# Minibinder substitutions against UPF0310 protein Ani05nite_74300

The target is the UPF0310 protein Ani05nite_74300. Its site combines nonpolar side chains, including Pro46, Leu50 and Phe78, with the polar His12, Gln23 and Glu75 and the arginines Arg15, Arg47, Arg51 and Arg114.

Target sequence: MRHWLGVVCRDHVRRGTGLGIAQLGHGKRDGLARLAAGDWLVYYSPRTSLRGGEPLQACTAIGQVADDEIWQADEGDFRPWRRRVRYVDGAAETPIKSLALDLTAAPGWGQQLRRGLVPLSEHDFTVIHGAMLAPVPAS

The binder has 71 residues and three helices, and meets the target mainly through helix 1, helix 3 and its C-terminal loop.

Starting binder sequence: QDDVDEDYRQLDEAYARFLAQSAKKRAAAGLPPADSLADEQRDLLRMRAAGELPFMTDEMYDQIMNELFLA

All structures and binding effects here are computed, not measured. Each mutant carries substitutions in the binder and is compared with the baseline, the best design so far.

## Helix 1 and the end of helix 3

Y8V, in helix 1, gives a large predicted loss. The binder's Tyr8 lies against target Cys9, Pro46 and Arg47 and hydrogen-bonds to the Cys9 backbone. The mutant cannot be placed reliably, but valine plausibly lacks the reach to replace the ring and its hydroxyl.

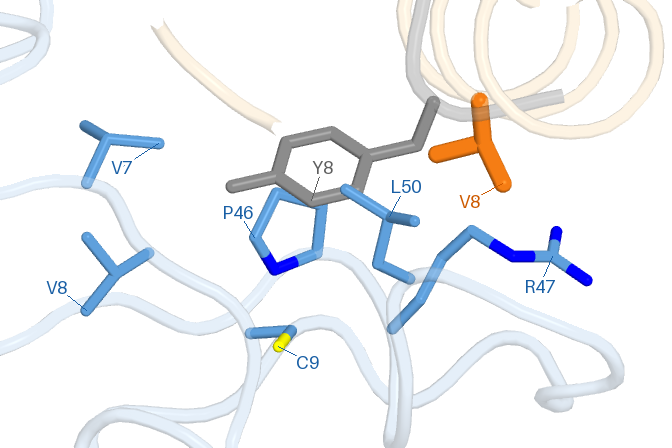
Y8V overlaid on the baseline pose, with the old side chain gray, the new one orange and target residues, including Cys9, Pro46 and Arg47, blue. The close-ups each come from a single predicted structure, whose polar contacts are dashed; the text counts only contacts that most of the models share.

E67R+L70A also brings a large predicted loss. In helix 3, binder Glu67 touches target Val8, Cys9 and Leu50 and hydrogen-bonds to the Cys9 backbone. Binder Leu70, in the following loop, covers target His12, Arg15, Leu19, Ile21 and Gln23. The mutant has no dependable pose, and the two effects cannot be separated.

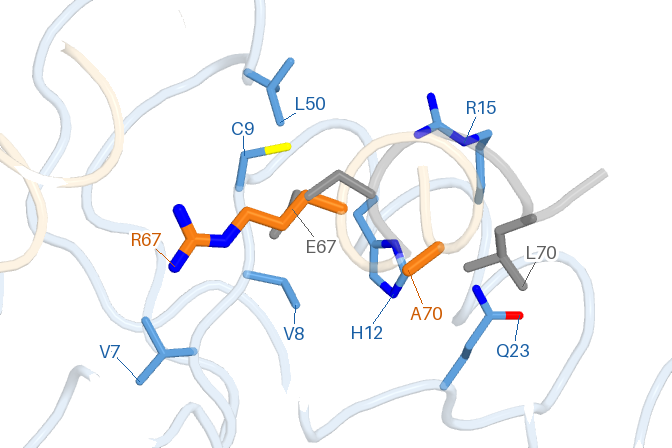
E67R+L70A overlaid on the baseline pose, near target Cys9, His12, Arg15 and Gln23.

For N66K, in helix 3, the result is a predicted loss. Binder Asn66 hydrogen-bonds to target Gln23 and to the backbones of Gln23 and Gly27. Lysine's placement is uncertain, but its long, charged side chain probably cannot replace a compact amide that both donates and accepts hydrogen bonds.

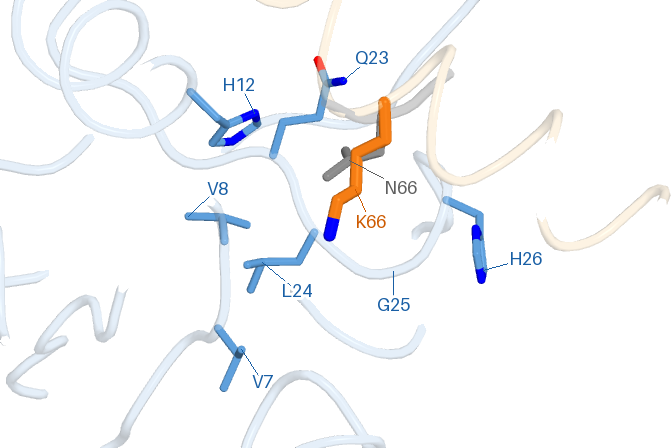
N66K beside target His12, Gln23 and His26.

D12L+E67S produces a large predicted loss. Binder Asp12, in helix 1, touches target Arg51 and hydrogen-bonds to the Gly52 backbone. Leucine has no polar group for that bond, while serine at binder position 67 is much shorter than glutamate. Without a trustworthy pose, either remains a possible cause.

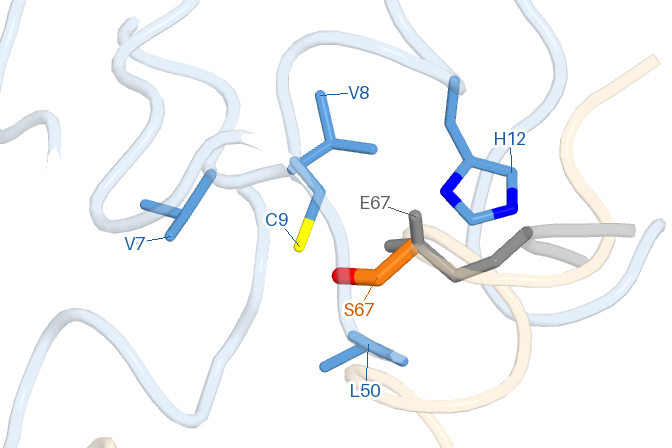
E67S near target Val8, Cys9, His12 and Leu50.

A large predicted loss follows D12Y+E67H as well. The same binder carboxylates become rings, which may fit poorly or miss the backbone hydrogen bonds. The modelled complex is too uncertain to say.

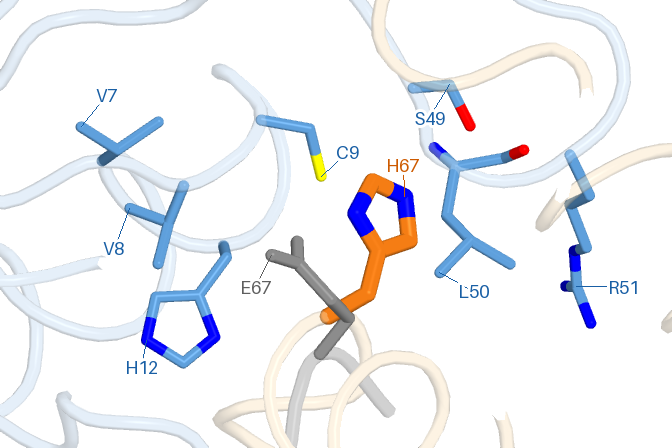
E67H overlaid on the baseline pose, near target Val8, Cys9 and Leu50.

E67R alone gives a large predicted loss, so L70A is not needed to explain the earlier double mutant. No reliable pose emerges. A long, positive side chain may be unable to settle against target Val8, Cys9 and Leu50 as glutamate does. The starting design remains the baseline.

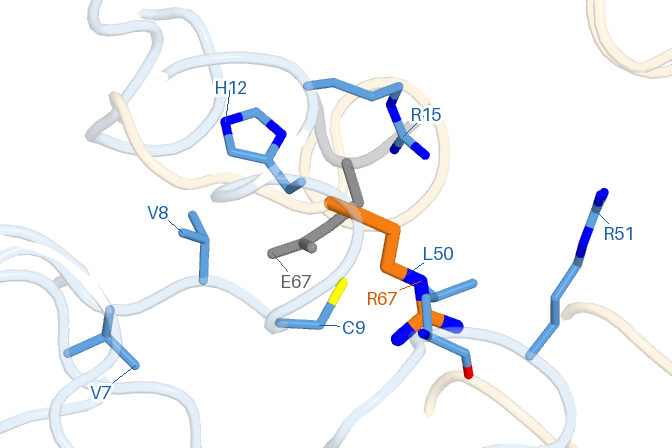
E67R overlaid on the baseline pose, among target Cys9, His12, Arg15 and Leu50.

## Helix 1 and the target's arginines

Y15Q+Q63W leaves predicted binding about level. Binder position 15, in helix 1, shifts its contact from target Arg51 to Leu50, while tryptophan in helix 3 rests on target His26 as glutamine does. The larger ring finds no new partner, and neither substitution is kept.

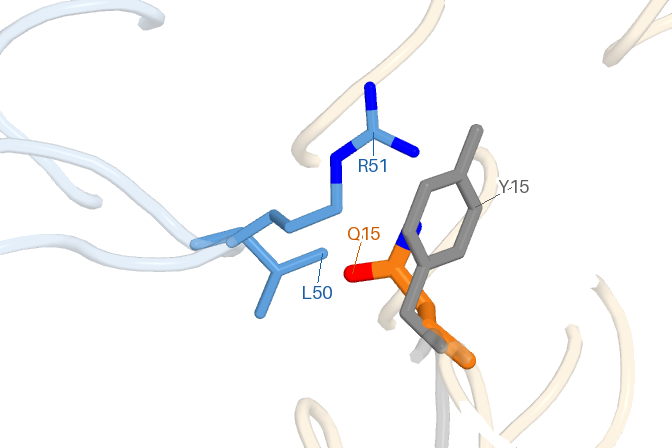
Y15Q beside target Leu50 and Arg51.

D7F+F69S yields a predicted gain and becomes the baseline. In helix 1, binder Phe7 stays against target Arg114 but gives up the aspartate's salt bridge. In the C-terminal loop, binder Ser69 still touches target Phe78 and now hydrogen-bonds to Gln23 and Glu75, while its backbone bond moves from Gln23 to Arg15. A small hydroxyl may suit these polar neighbours better than a ring, though either substitution could carry the gain. Elsewhere, binder Asp12 replaces Asp5 as the salt-bridge partner of target Arg47.

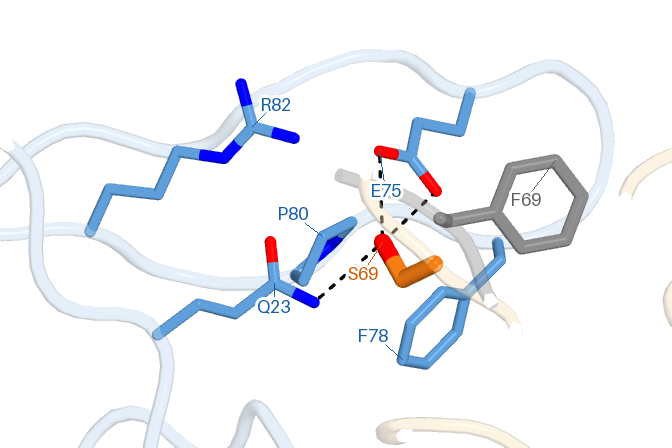
F69S among target Gln23, Glu75 and Phe78.

With D12V comes another predicted gain, which is carried forward. Binder Val12 forfeits the salt bridge to target Arg47 but stays against that residue and also reaches Leu50. Nonpolar packing seems worth more here than the charge pair. New hydrogen bonds nearer the N-terminus may contribute too, from binder Val4 to target Gly110 through their backbones, and from binder Asp5 to target Tyr44.

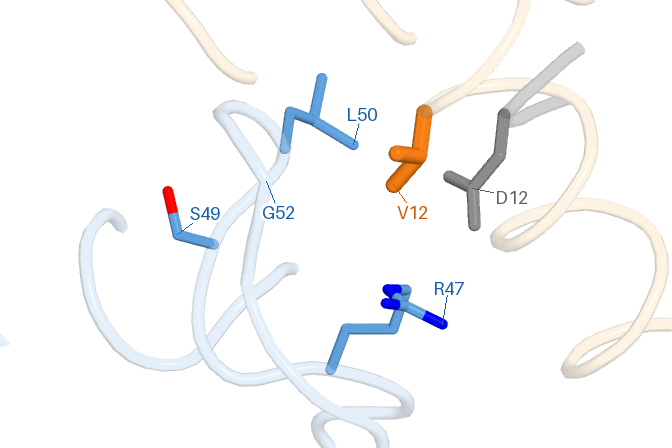
D12V beside target Arg47 and Leu50.

On this baseline, Y8V registers a predicted loss. Binder Tyr8 now spans target Val7, Cys9, Pro46, Arg47 and Leu50, whereas valine reaches only Pro46 and Arg47. This supports the idea that the position needs a large side chain.

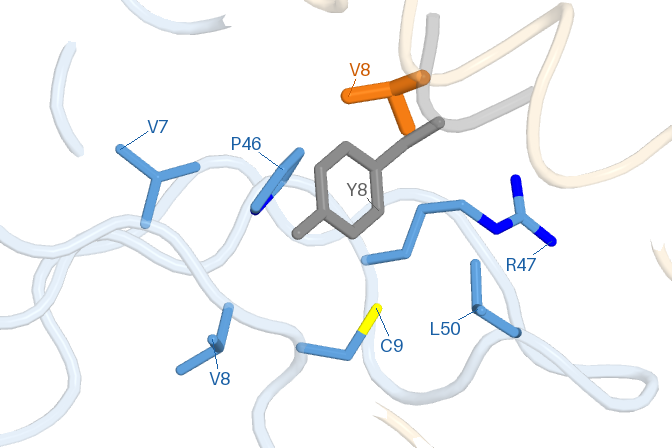
Y8V among target Val7, Cys9, Pro46, Arg47 and Leu50.

V4F+N66V results in a predicted loss. Near the start of helix 1, binder Phe4 adds packing against target Val7, Tyr44 and Pro46 but loses the backbone bond to Gly110. Binder Val66 still touches target His26 but lacks the asparagine's bonds to Gln23 and Gly27. Losing that amide would fit the N66K result, although the phenylalanine's own effect is unresolved.

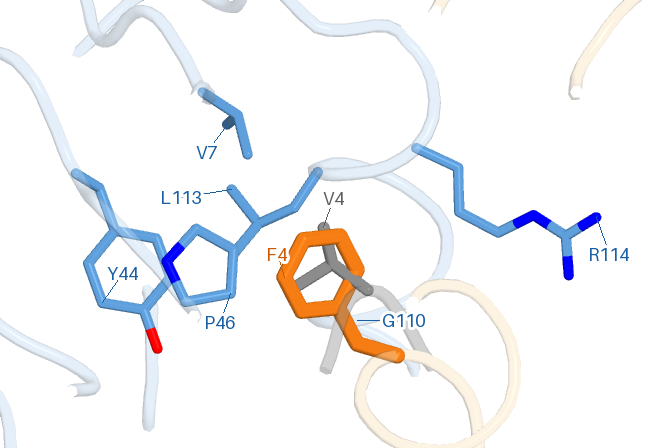
V4F near target Tyr44, Pro46, Gly110 and Leu113.

## Helix 2, helix 3 and the terminal loops

L37F+Q63M makes no appreciable predicted difference and is not kept. Binder Leu37, in helix 2, only grazes target Arg15, and phenylalanine finds no lasting contact. Binder Met63 stays against target His26 without the glutamine's hydrogen bond. Together with the mutant containing Q63W, this suggests that position 63 is tolerant.

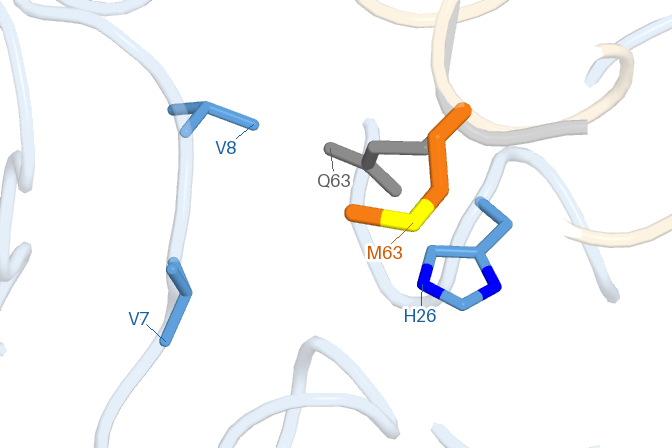
Q63M near target Val7, Val8 and His26.

D5N+S69E leads to a large predicted loss. In helix 1, binder Asn5 touches target Gln57 but loses the hydrogen bonds to it and to Tyr44. Binder Glu69 lies against target Phe78 and Pro80, without the serine's bonds to Arg15, Gln23 and Glu75. Repulsion from target Glu75 is plausible, but both substitutions remove polar contacts.

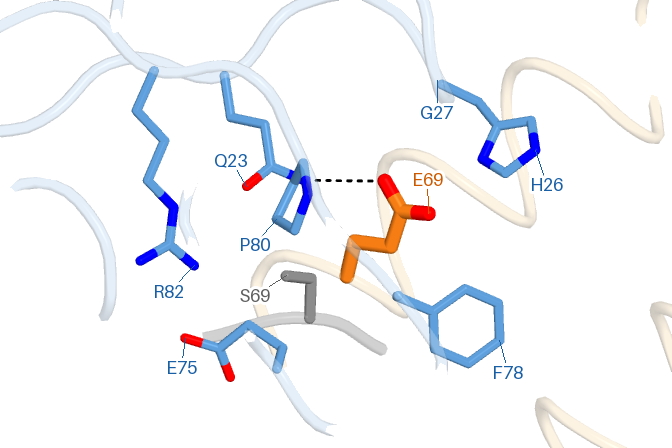
S69E among target Gln23, Glu75, Phe78 and Pro80.

D2P+Q41R delivers a predicted gain, and both substitutions join the baseline. In the N-terminal loop, binder Asp2 hardly meets target Gly110, whereas the proline's backbone hydrogen-bonds to target Arg114. Binder Gln1 also gains a bond to that arginine. In helix 2, binder Arg41 retains the glutamine's contact with target Phe78 and adds a salt bridge to Glu75. The new charge pair, the better anchored N-terminus or both may be responsible.

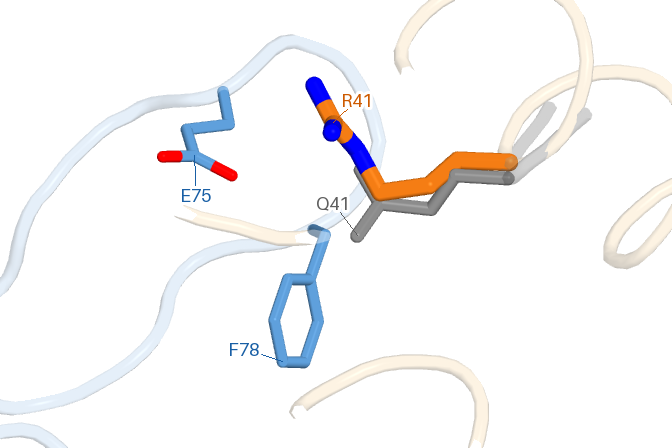
Q41R beside target Glu75 and Phe78.

## Around target Cys9 and His12

E67L shows a predicted loss. Leucine preserves the packing against target Val8, Cys9 and Leu50, adds His12 and removes a negative charge near Asp11. However, it cannot hydrogen-bond to the Cys9 backbone as glutamate does, which may outweigh those benefits. The salt bridge from binder Asp62 to target Lys28 also disappears.

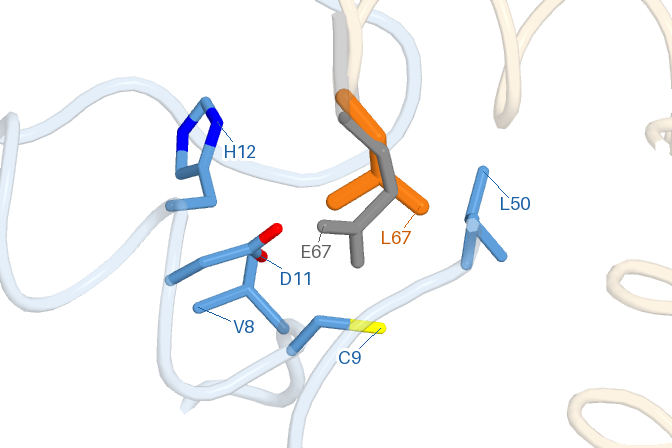
E67L among target Val8, Cys9, Asp11, His12 and Leu50.

After L70Y, predicted binding is essentially unchanged, so leucine stays. Tyrosine keeps the leucine's partners, extends to target Gly16, Gln23 and Arg82, and hydrogen-bonds to the Gln23 backbone. Binder Ser69 loses touch with target Phe78, but the contacts do not clearly explain the lack of gain.

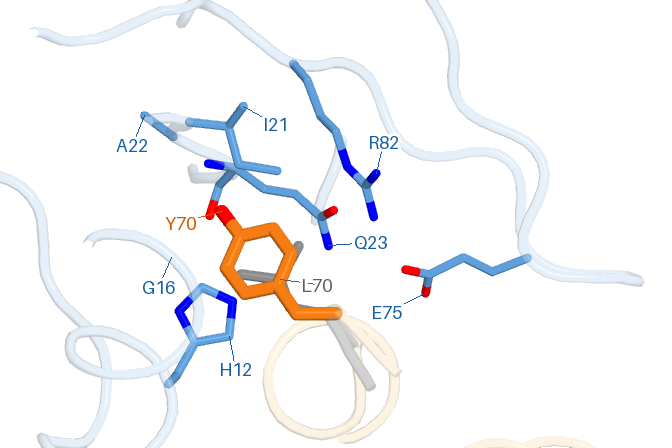
L70Y near target His12, Gly16, Ile21, Gln23 and Arg82.

Y8E+M65W incurs a large predicted loss. Binder Glu8 forms a salt bridge with target Arg47 but loses the tyrosine's packing against Val7, Cys9 and Leu50 and its bond to the Val7 backbone. In helix 3, binder Trp65 adds target Gly27 and Pro80 to the methionine's Phe78 contact. The binder's N-terminal hydrogen bonds to target Arg114 also vanish. Both Y8V results point to the missing tyrosine as a likely cause, though tryptophan may contribute.

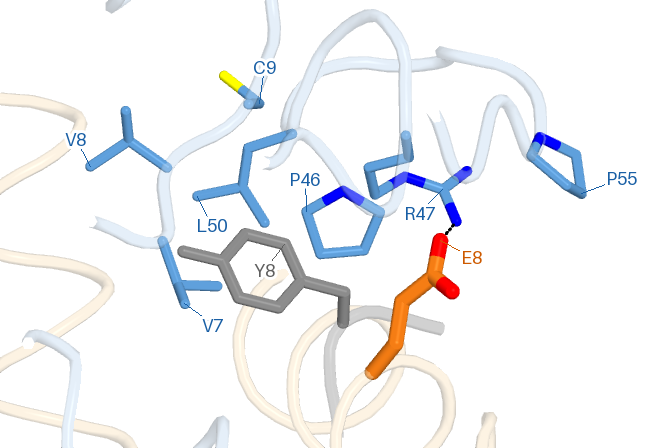
Y8E among target Val7, Cys9, Pro46, Arg47 and Leu50.

## The whole interface

The best design is D2P+D7F+D12V+Q41R+F69S, a large predicted gain over the start, with a confidently modelled interface.

Final binder sequence: QPDVDEFYRQLVEAYARFLAQSAKKRAAAGLPPADSLADERRDLLRMRAAGELPFMTDEMYDQIMNELSLA

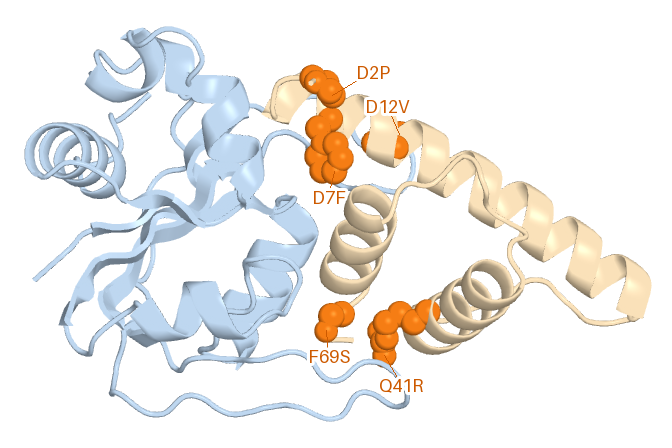
The final complex, with the target pale blue, the binder pale orange and side chains that differ from the start as orange spheres.

The predictions favor a binder anchored by Tyr8, Asn66 and Glu67, each combining packing with hydrogen bonding to the target's backbone. Position 8 appears to need a large ring with a hydroxyl, position 66 a compact amide, and position 67 a carboxylate that reaches target Cys9. At binder position 12, they favor a small nonpolar side chain against target Arg47 and Leu50.

On the evidence of paired substitutions only, they also favor binder Ser69 and Arg41 facing target Glu75, and binder Pro2 and Phe7 beside target Arg114. Binder position 63 appears tolerant, and position 70 accepts leucine or tyrosine. The predictions disfavor shrinking Tyr8, putting positive charge at 66 or 67, and trading the hydrogen bonds of Asp5 and Ser69 together, or that of Glu67, for extra packing.